A histidine sat in the middle of this site, on a target strand where a helix and a strand of the binder came together. It belonged to a PTS EIIB type-1 domain-containing protein from the Terrabacteria group, and facing it was a 92-residue minibinder. The structures were all modelled, so please take every effect on binding as a prediction.

Here was the target: MATKVDYQALSGEIMSRIGGEENVFSVVHCATRLRFVLKDRAKANGDDIKKLPGVITVVESGGQFQVVIGNDVP

And here was the starting binder: SLSMTEILALMLKLLAAIRRIARRHLGPKGAEDGDEPDAAYGGLNLEIELVRDPKTGRNTVTVTLTETKPVPPFVVALARRKIDEFRARAAQ

The predicted pose of the binder on its target:
């Protein structure tokens, strides 16, 4: 399949799996990473996020919940 | 005003657009300079920070564009145009 990633859908799916907007203090996006600072890490389901199209992996580091987004080049 | 989820979608679209500009004008190896965050943009470092004020629930968005290596001015101008469009939409 050669279609582009649907960023509106991907954003919603990520947000629902990290506990929703109420669970987020901040998010920083640089390069290929979304770096979330969360109120309650237990609400984030990294294994489910890893399965989303466009997501390479999830890393927890430096007090951040990081979602690594793949390069989707048409 | 936009929700955090809607702003996040705009952030992802902006970064995809900047990556396309860099790849087209800075070469196919710009993203592989060996420094993972900076390697994605061939000398352009774009950082977008979204912070939710816990008291008011308001979202504040900050965009920082830096050059970690010399980048042709016309490429910077293309990137800046996309950032301005993003800021206009995200500030609503």
């Amino acid at each position: 399949m050669a279609t582009k990633v649907d960023y509106q859908a991907l954003s919603g799916e990520i947000m629902s799996r990290i506990g929703g907007e109420e669970n987020v203090f901040s998010v920083v996006h640089c390069a290929t990473r979304l770096r979330f600072v969360l109120k309650d890490r237990a609400k984030a389901n990294g294994d489910d996020i890893k399965k989303l199209p466009g997501v390479i992996t999830v890393v927890e580091s430096g007090g951040q919940f990081q979602v690594v987004i793949g390069n989707d080049v048409p | 005003s936009l929700s955090m989820t809607e702003i996040l979608a705009l952030m992802l679209k902006l970064l995809a657009a900047i990556r396309r500009i860099a790849r087209r004008h800075l070469g196919p190896k710009g993203a592989e300079d060996g420094d993972e965050p900076d390697a994605a943009y061939g000398g352009l470092n774009l950082e977008i920070e979204l912070v939710r004020d816990p008291k008011t629930g308001r979202n504040t968005v900050t965009v920082t564009l830096t050059e970690t290596k010399p980048v042709p001015p016309f490429v910077v101008a293309l990137a800046r145009r996309k950032i301005d469009e993003f800021r206009a939409r995200a500030a609503q």

That histidine was the target's H29. The binder's first strand paired with target residues F25 through H29, while its first helix lay against the target helix bearing Y7, S11 and M15. Each candidate was made from the best design so far, and its changes were kept only if it came out ahead.

## Candidate 1: I48F and E49V

We begin on the binder's strand, where I48 shared a backbone hydrogen bond with target H29 and E49 rested against target V28. Against the starting design, predicted binding was weaker. F48 added contact with H29 and V49 still met V28, but binder E47 lost its contact with V28. A ring at 48 may have fitted awkwardly, though neither change was tested alone.

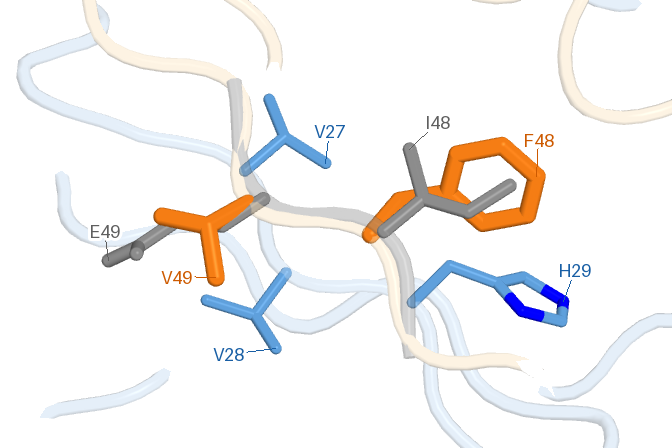
I48F and E49V, with old side chains in gray, new ones in orange, and target V27, V28 and H29 in blue. Dashes in these pictures mark polar contacts in a single prediction; a bond that most other predictions lack is treated as absent in the text.

## Candidate 2: L8Y

Over on the binder's helix, L8 nestled among target S11, M15 and L34. Tyrosine here was predicted to weaken binding greatly. The complex could not be modelled with confidence, so we had no new contacts to inspect. Most likely, a large ring tipped with a hydroxyl did not fit this mostly greasy pocket.

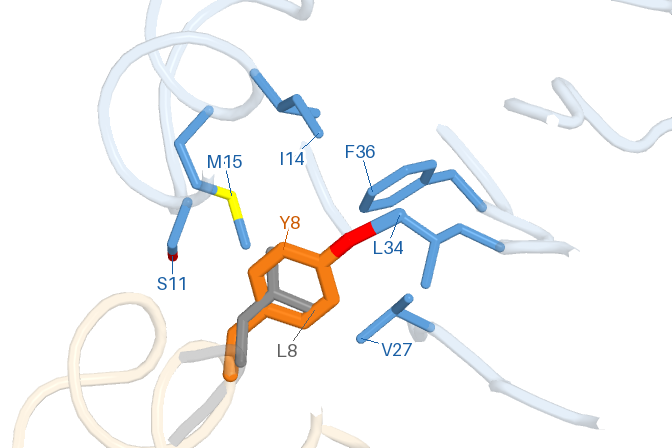
L8Y among target S11, I14, M15, V27, L34 and F36.

## Candidate 3: L50D

On the strand, binder L50 met target V27 through both a backbone hydrogen bond and its side chain. Computed binding for the aspartate variant seemed level with the start. D50 kept the bond and gave up the packing, while binder L12 gained contact with target H29. That suggested the backbone mattered more here than the side chain.

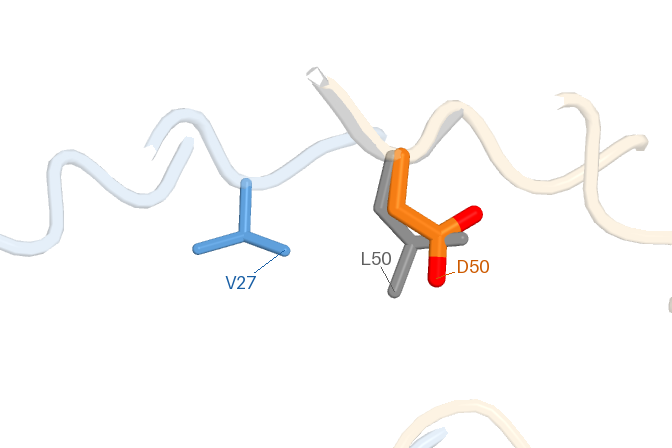
L50D beside target V27.

## Candidate 4: K13G and E47P

Binder K13 leaned from the helix onto target Y7, and E47 lay along the strand against target V28 and C30. Compared with the start, the prediction was about equivalent. G13 only grazed Y7, and P47 only grazed target H29, but binder Y41 now touched that histidine and hydrogen-bonded to it. Either the old contacts counted for little, or the new ones compensated.

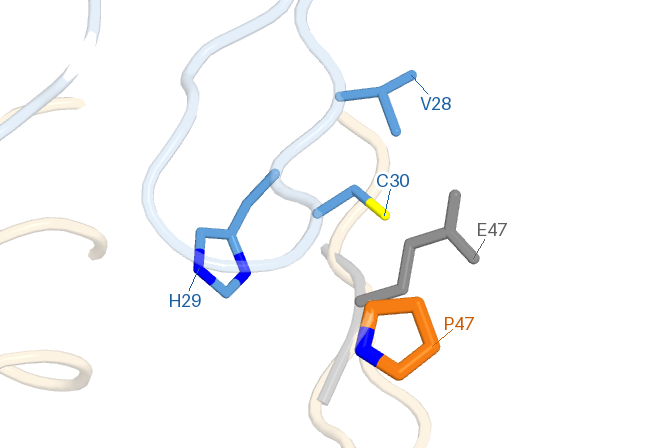
E47P with target V28, H29 and C30.

## Candidate 5: N45R and L50M

Both changes fell on the binder's strand, where N45 had no lasting partner and L50 touched target V27. Together they strengthened predicted binding, and this became the best design so far. R45 brushed target C30, M50 preserved leucine's contacts, and binder L12 reached target H29. These small shifts did not clearly explain the gain, or say which change supplied it.

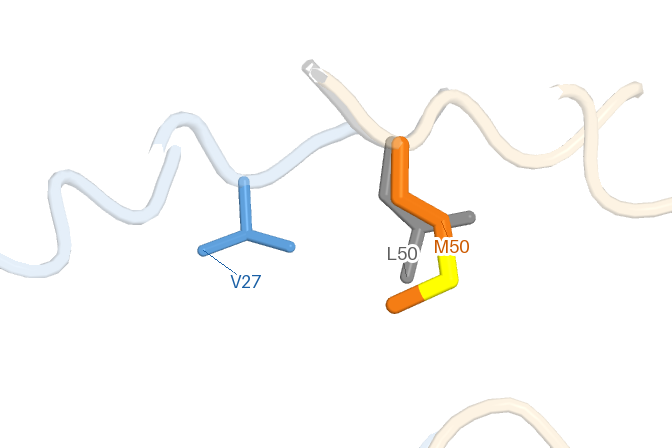
L50M next to target V27.

## Candidate 6: L15Q

In that new design, binder L15 extended from the helix to target H29 and A31. Modelled binding for the glutamine variant seemed far stronger, and the change was carried forward. Q15 still lay against H29 and now hydrogen-bonded to its backbone. Farther off, binder R52 gained a bond to the backbone of target E21. Glutamine probably suited this spot because it was slender near the helix and carried an amide that could engage exposed backbone.

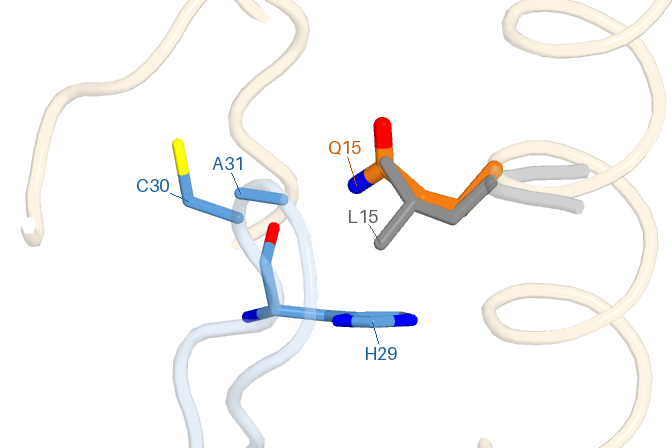
L15Q with target H29, C30 and A31.

## Candidate 7: L12M and G30A

L12, on the binder's helix, touched target Y7, H29 and L34, while binder G30 sat in a loop without a regular partner. Against the best design so far, predicted binding was stronger, and both changes stayed. M12 kept those neighbors and added target L10, S11 and I69, and binder Q15 gained a bond to the backbone of target A31. A30 still had no partner. Methionine's longer reach was the likelier explanation, although the changes were never separated.

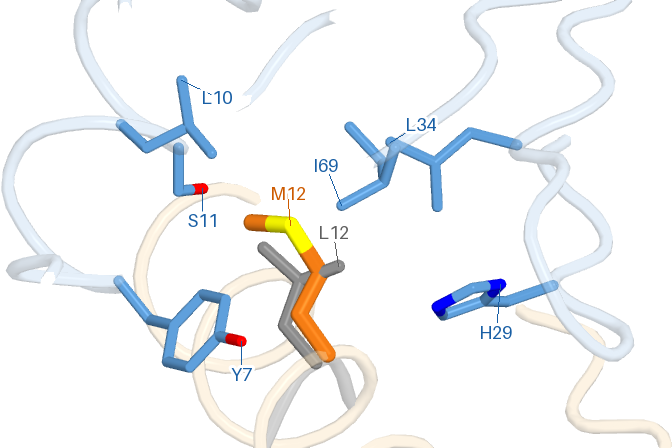
L12M among target Y7, L10, S11, H29, L34 and I69.

## Candidate 8: T5V

Near the start of the helix, binder T5 touched target S11 and M15 and made hydrogen bonds with S11 and E21. Valine left predicted binding about where it was. It lost the bonds to E21 but added contact with target G12, so extra packing may have offset the missing hydroxyl.

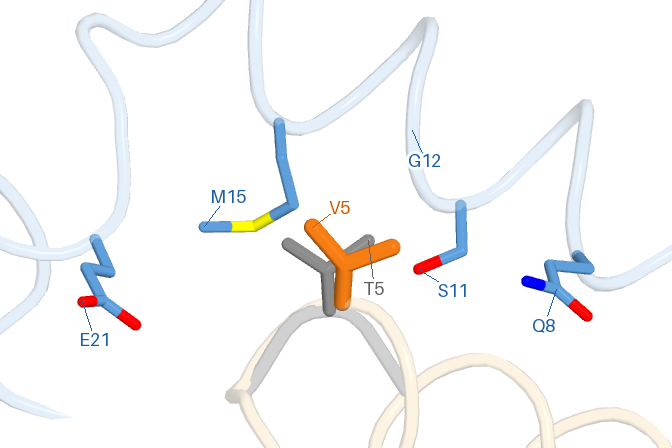
T5V with target Q8, S11, G12, M15 and E21.

## Candidate 9: A9Q and M11T

Along the binder's helix, A9 met target Y7 and Q8, and M11 met target H29. This variant's computed affinity seemed level with the best design so far. Both new residues kept those partners, and T11 added a hydrogen bond to H29. Meanwhile, binder T5 lost its hydrogen bonds and binder R45 came near the like-charged target R35, so gains and losses perhaps cancelled.

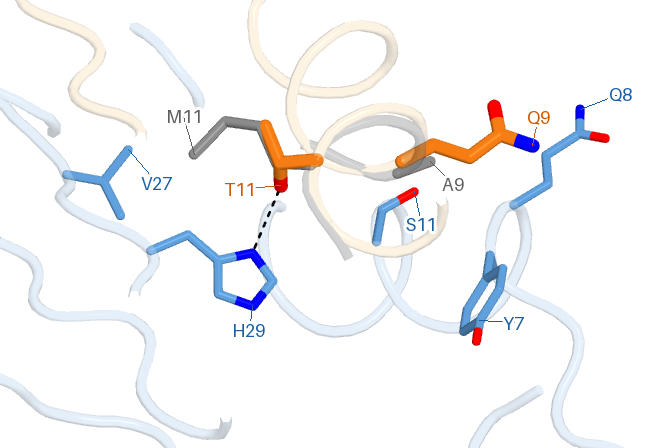
A9Q and M11T with target Y7, Q8, S11, V27 and H29.

## Candidate 10: M4I and I48Y

Binder M4, on the helix, lay against target M15, E21 and V24, and strand residue I48 paired with the backbone of target H29. Against the best design so far, the prediction was far weaker. I4 retained methionine's contacts. Y48 pressed onto H29, while binder Q15 lost its bond to that residue and binder M12 lost target L34. Recall that phenylalanine at 48 also appeared in a weaker candidate. Crowding around the histidine was a plausible cause, though M4I could not be cleared.

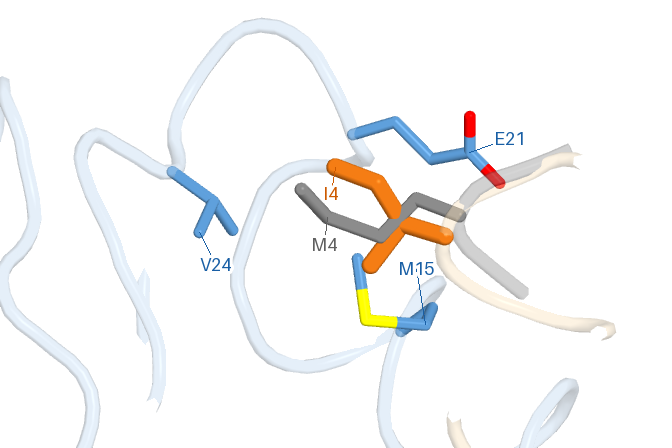
M4I with target M15, E21 and V24.

## Candidate 11: Q15M and M50E

Binder Q15 lay along target H29, C30 and A31, bonding to the backbone of H29 and A31, while binder M50 touched target V27. These changes left modelled binding essentially unchanged. Methionine at 15 kept the packing without the hydrogen bonds, and E50 kept only its backbone pairing. This refined our reading of glutamine: its advantage over leucine may have owed much to a long, flexible shape that methionine shared.

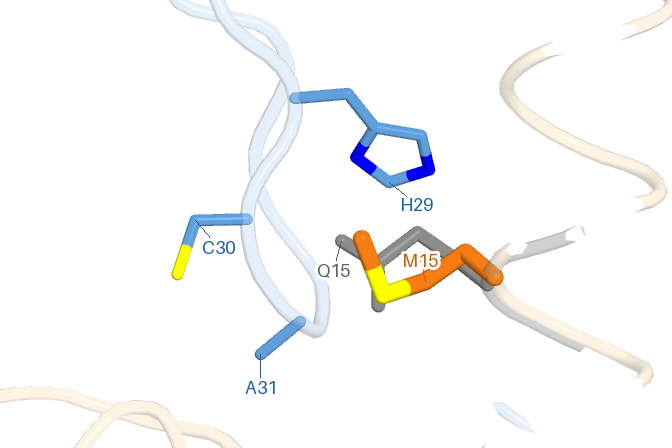
Q15M beside target H29, C30 and A31.

## Candidate 12: E47D and I48L

Back on the strand, binder E47 touched target V28, and I48 paired with target H29. Predicted strength for this variant seemed on a par with the best design so far. The shorter D47 only skimmed target H29 and C30, and L48 held the backbone bond. Unlike the aromatic residues, leucine did not press on the histidine, which may be why it was tolerated.

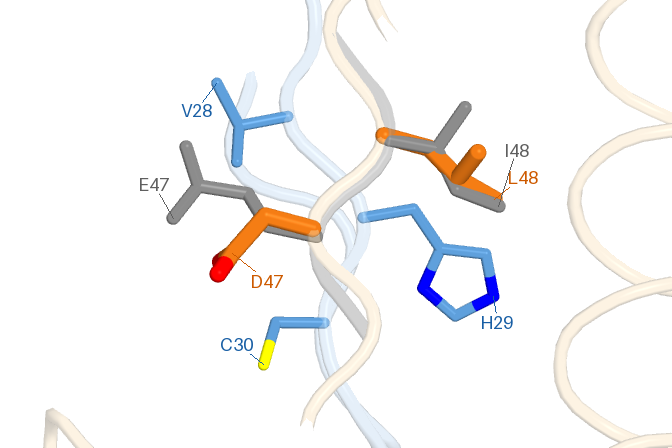
I48L and E47D with target V28, H29 and C30.

## Candidate 13: K13N and M50L

The binder's K13 rested on target Y7, and its M50 on target V27. Set against the best design so far, computed binding was equivalent. Both replacements kept those contacts, though binder A9 slipped off Y7 and binder M12 off target L10. Restoring leucine at no apparent cost hinted that N45R had mattered in candidate 5, without proving it.

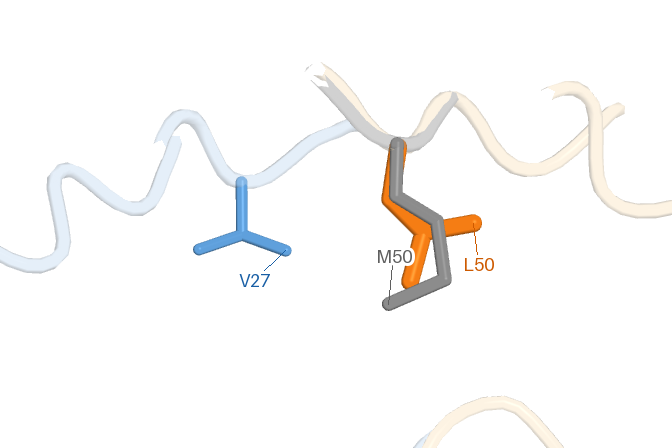
M50L beside target V27.

## Candidate 14: A9G and E49R

Binder A9 touched target Y7 and Q8 from the helix, and E49 touched target V28 from the strand. The pair left expected binding much as it was. G9 made only faint contact, while R49 still lay on V28. Since the charge had been reversed, that contact probably depended on the side chain's carbon stem.

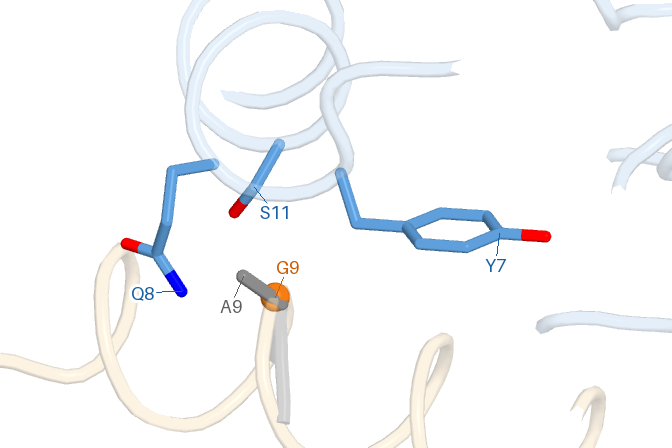
A9G with target Y7, Q8 and S11.

## Candidate 15: T5S and I48L

Binder T5 engaged target S11, M15 and E21, and I48 paired with target H29. Modelled affinity seemed level with the best design so far. S5 gave up M15 and E21 but hydrogen-bonded to S11 and the backbone of target G12, and L48 again kept the strand pairing. Small residues apparently had several workable ways to sit at position 5.

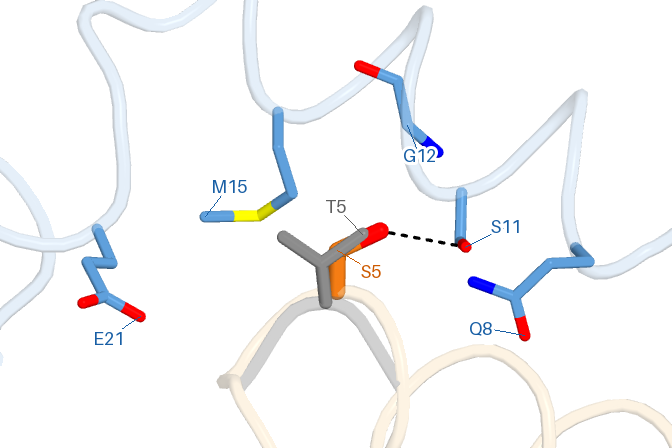
T5S with target Q8, S11, G12, M15 and E21.

## Candidate 16: L8H and A31G

By now, binder L8 was surrounded by target S11, M15, V27, L34 and F36, whereas the binder's own A31, in a loop, just brushed target N71. Against the best design so far, predicted binding was far weaker. H8 hydrogen-bonded to S11 but lost L34 and F36, binder M12 also lost L34, and G31 had no lasting contact. Taken with L8Y, this pointed to a polar ring disrupting the hydrophobic pocket, though the glycine may have contributed.

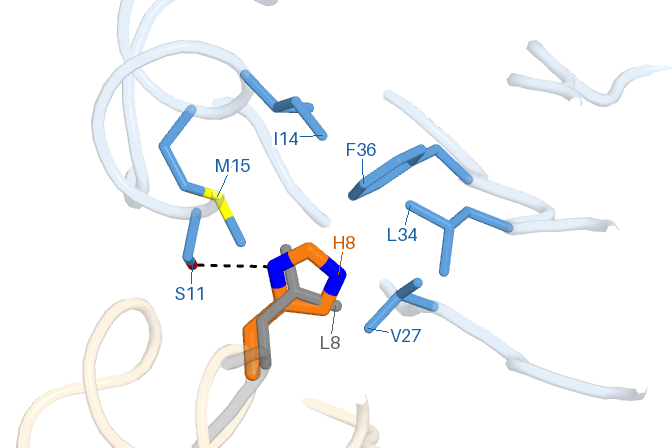
L8H among target S11, I14, M15, V27, L34 and F36.

## Candidate 17: A39D

From a binder loop, A39 made glancing contact with target C30 and A31. Aspartate left predicted binding about the same. It settled more fully against both residues, so added contact at this edge was apparently worth little.

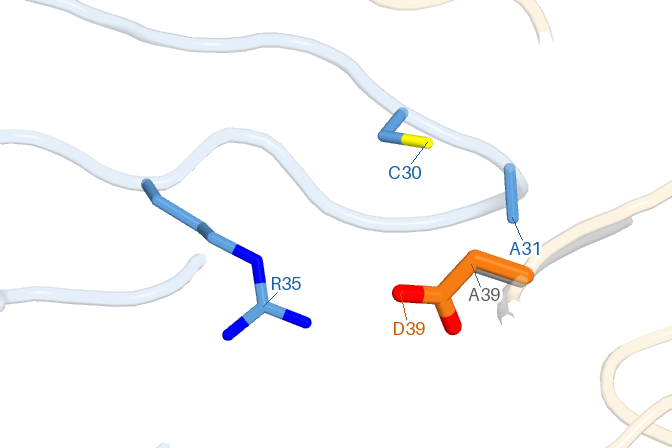
A39D with target C30, A31 and R35.

## What this target wanted

The best design overall was candidate 7, which carried L12M, L15Q, G30A, N45R and L50M and was predicted to bind far more strongly than the start.

Its sequence was: SLSMTEILALMMKLQAAIRRIARRHLGPKAAEDGDEPDAAYGGLRLEIEMVRDPKTGRNTVTVTLTETKPVPPFVVALARRKIDEFRARAAQ

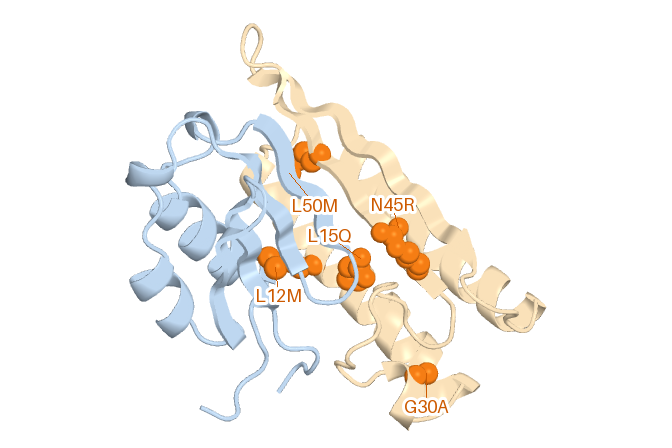
The whole final complex, with the target in pale blue, the binder in pale orange, and side chains that differ from the start as orange spheres.

So what should you take home? The predictions favored an interface carried by binder helix positions 8, 12 and 15. They preferred leucine at 8, in the pocket lined by target M15, V27, L34 and F36, and probably methionine at 12, reaching toward target L10 and I69. At 15 they favored a long, flexible side chain beside target H29, with glutamine best supported and methionine apparently comparable.

On the binder's strand, the models favored keeping the backbones of 48, 50 and 52 paired with target H29, V27 and F25, with isoleucine or leucine at 48 and possibly arginine at 45. Binder positions 5, 9, 13, 47 and 50 accepted varied side chains. What the predictions argued against was a polar ring at 8 and, less certainly, an aromatic ring at 48, pressing on the histidine where we began.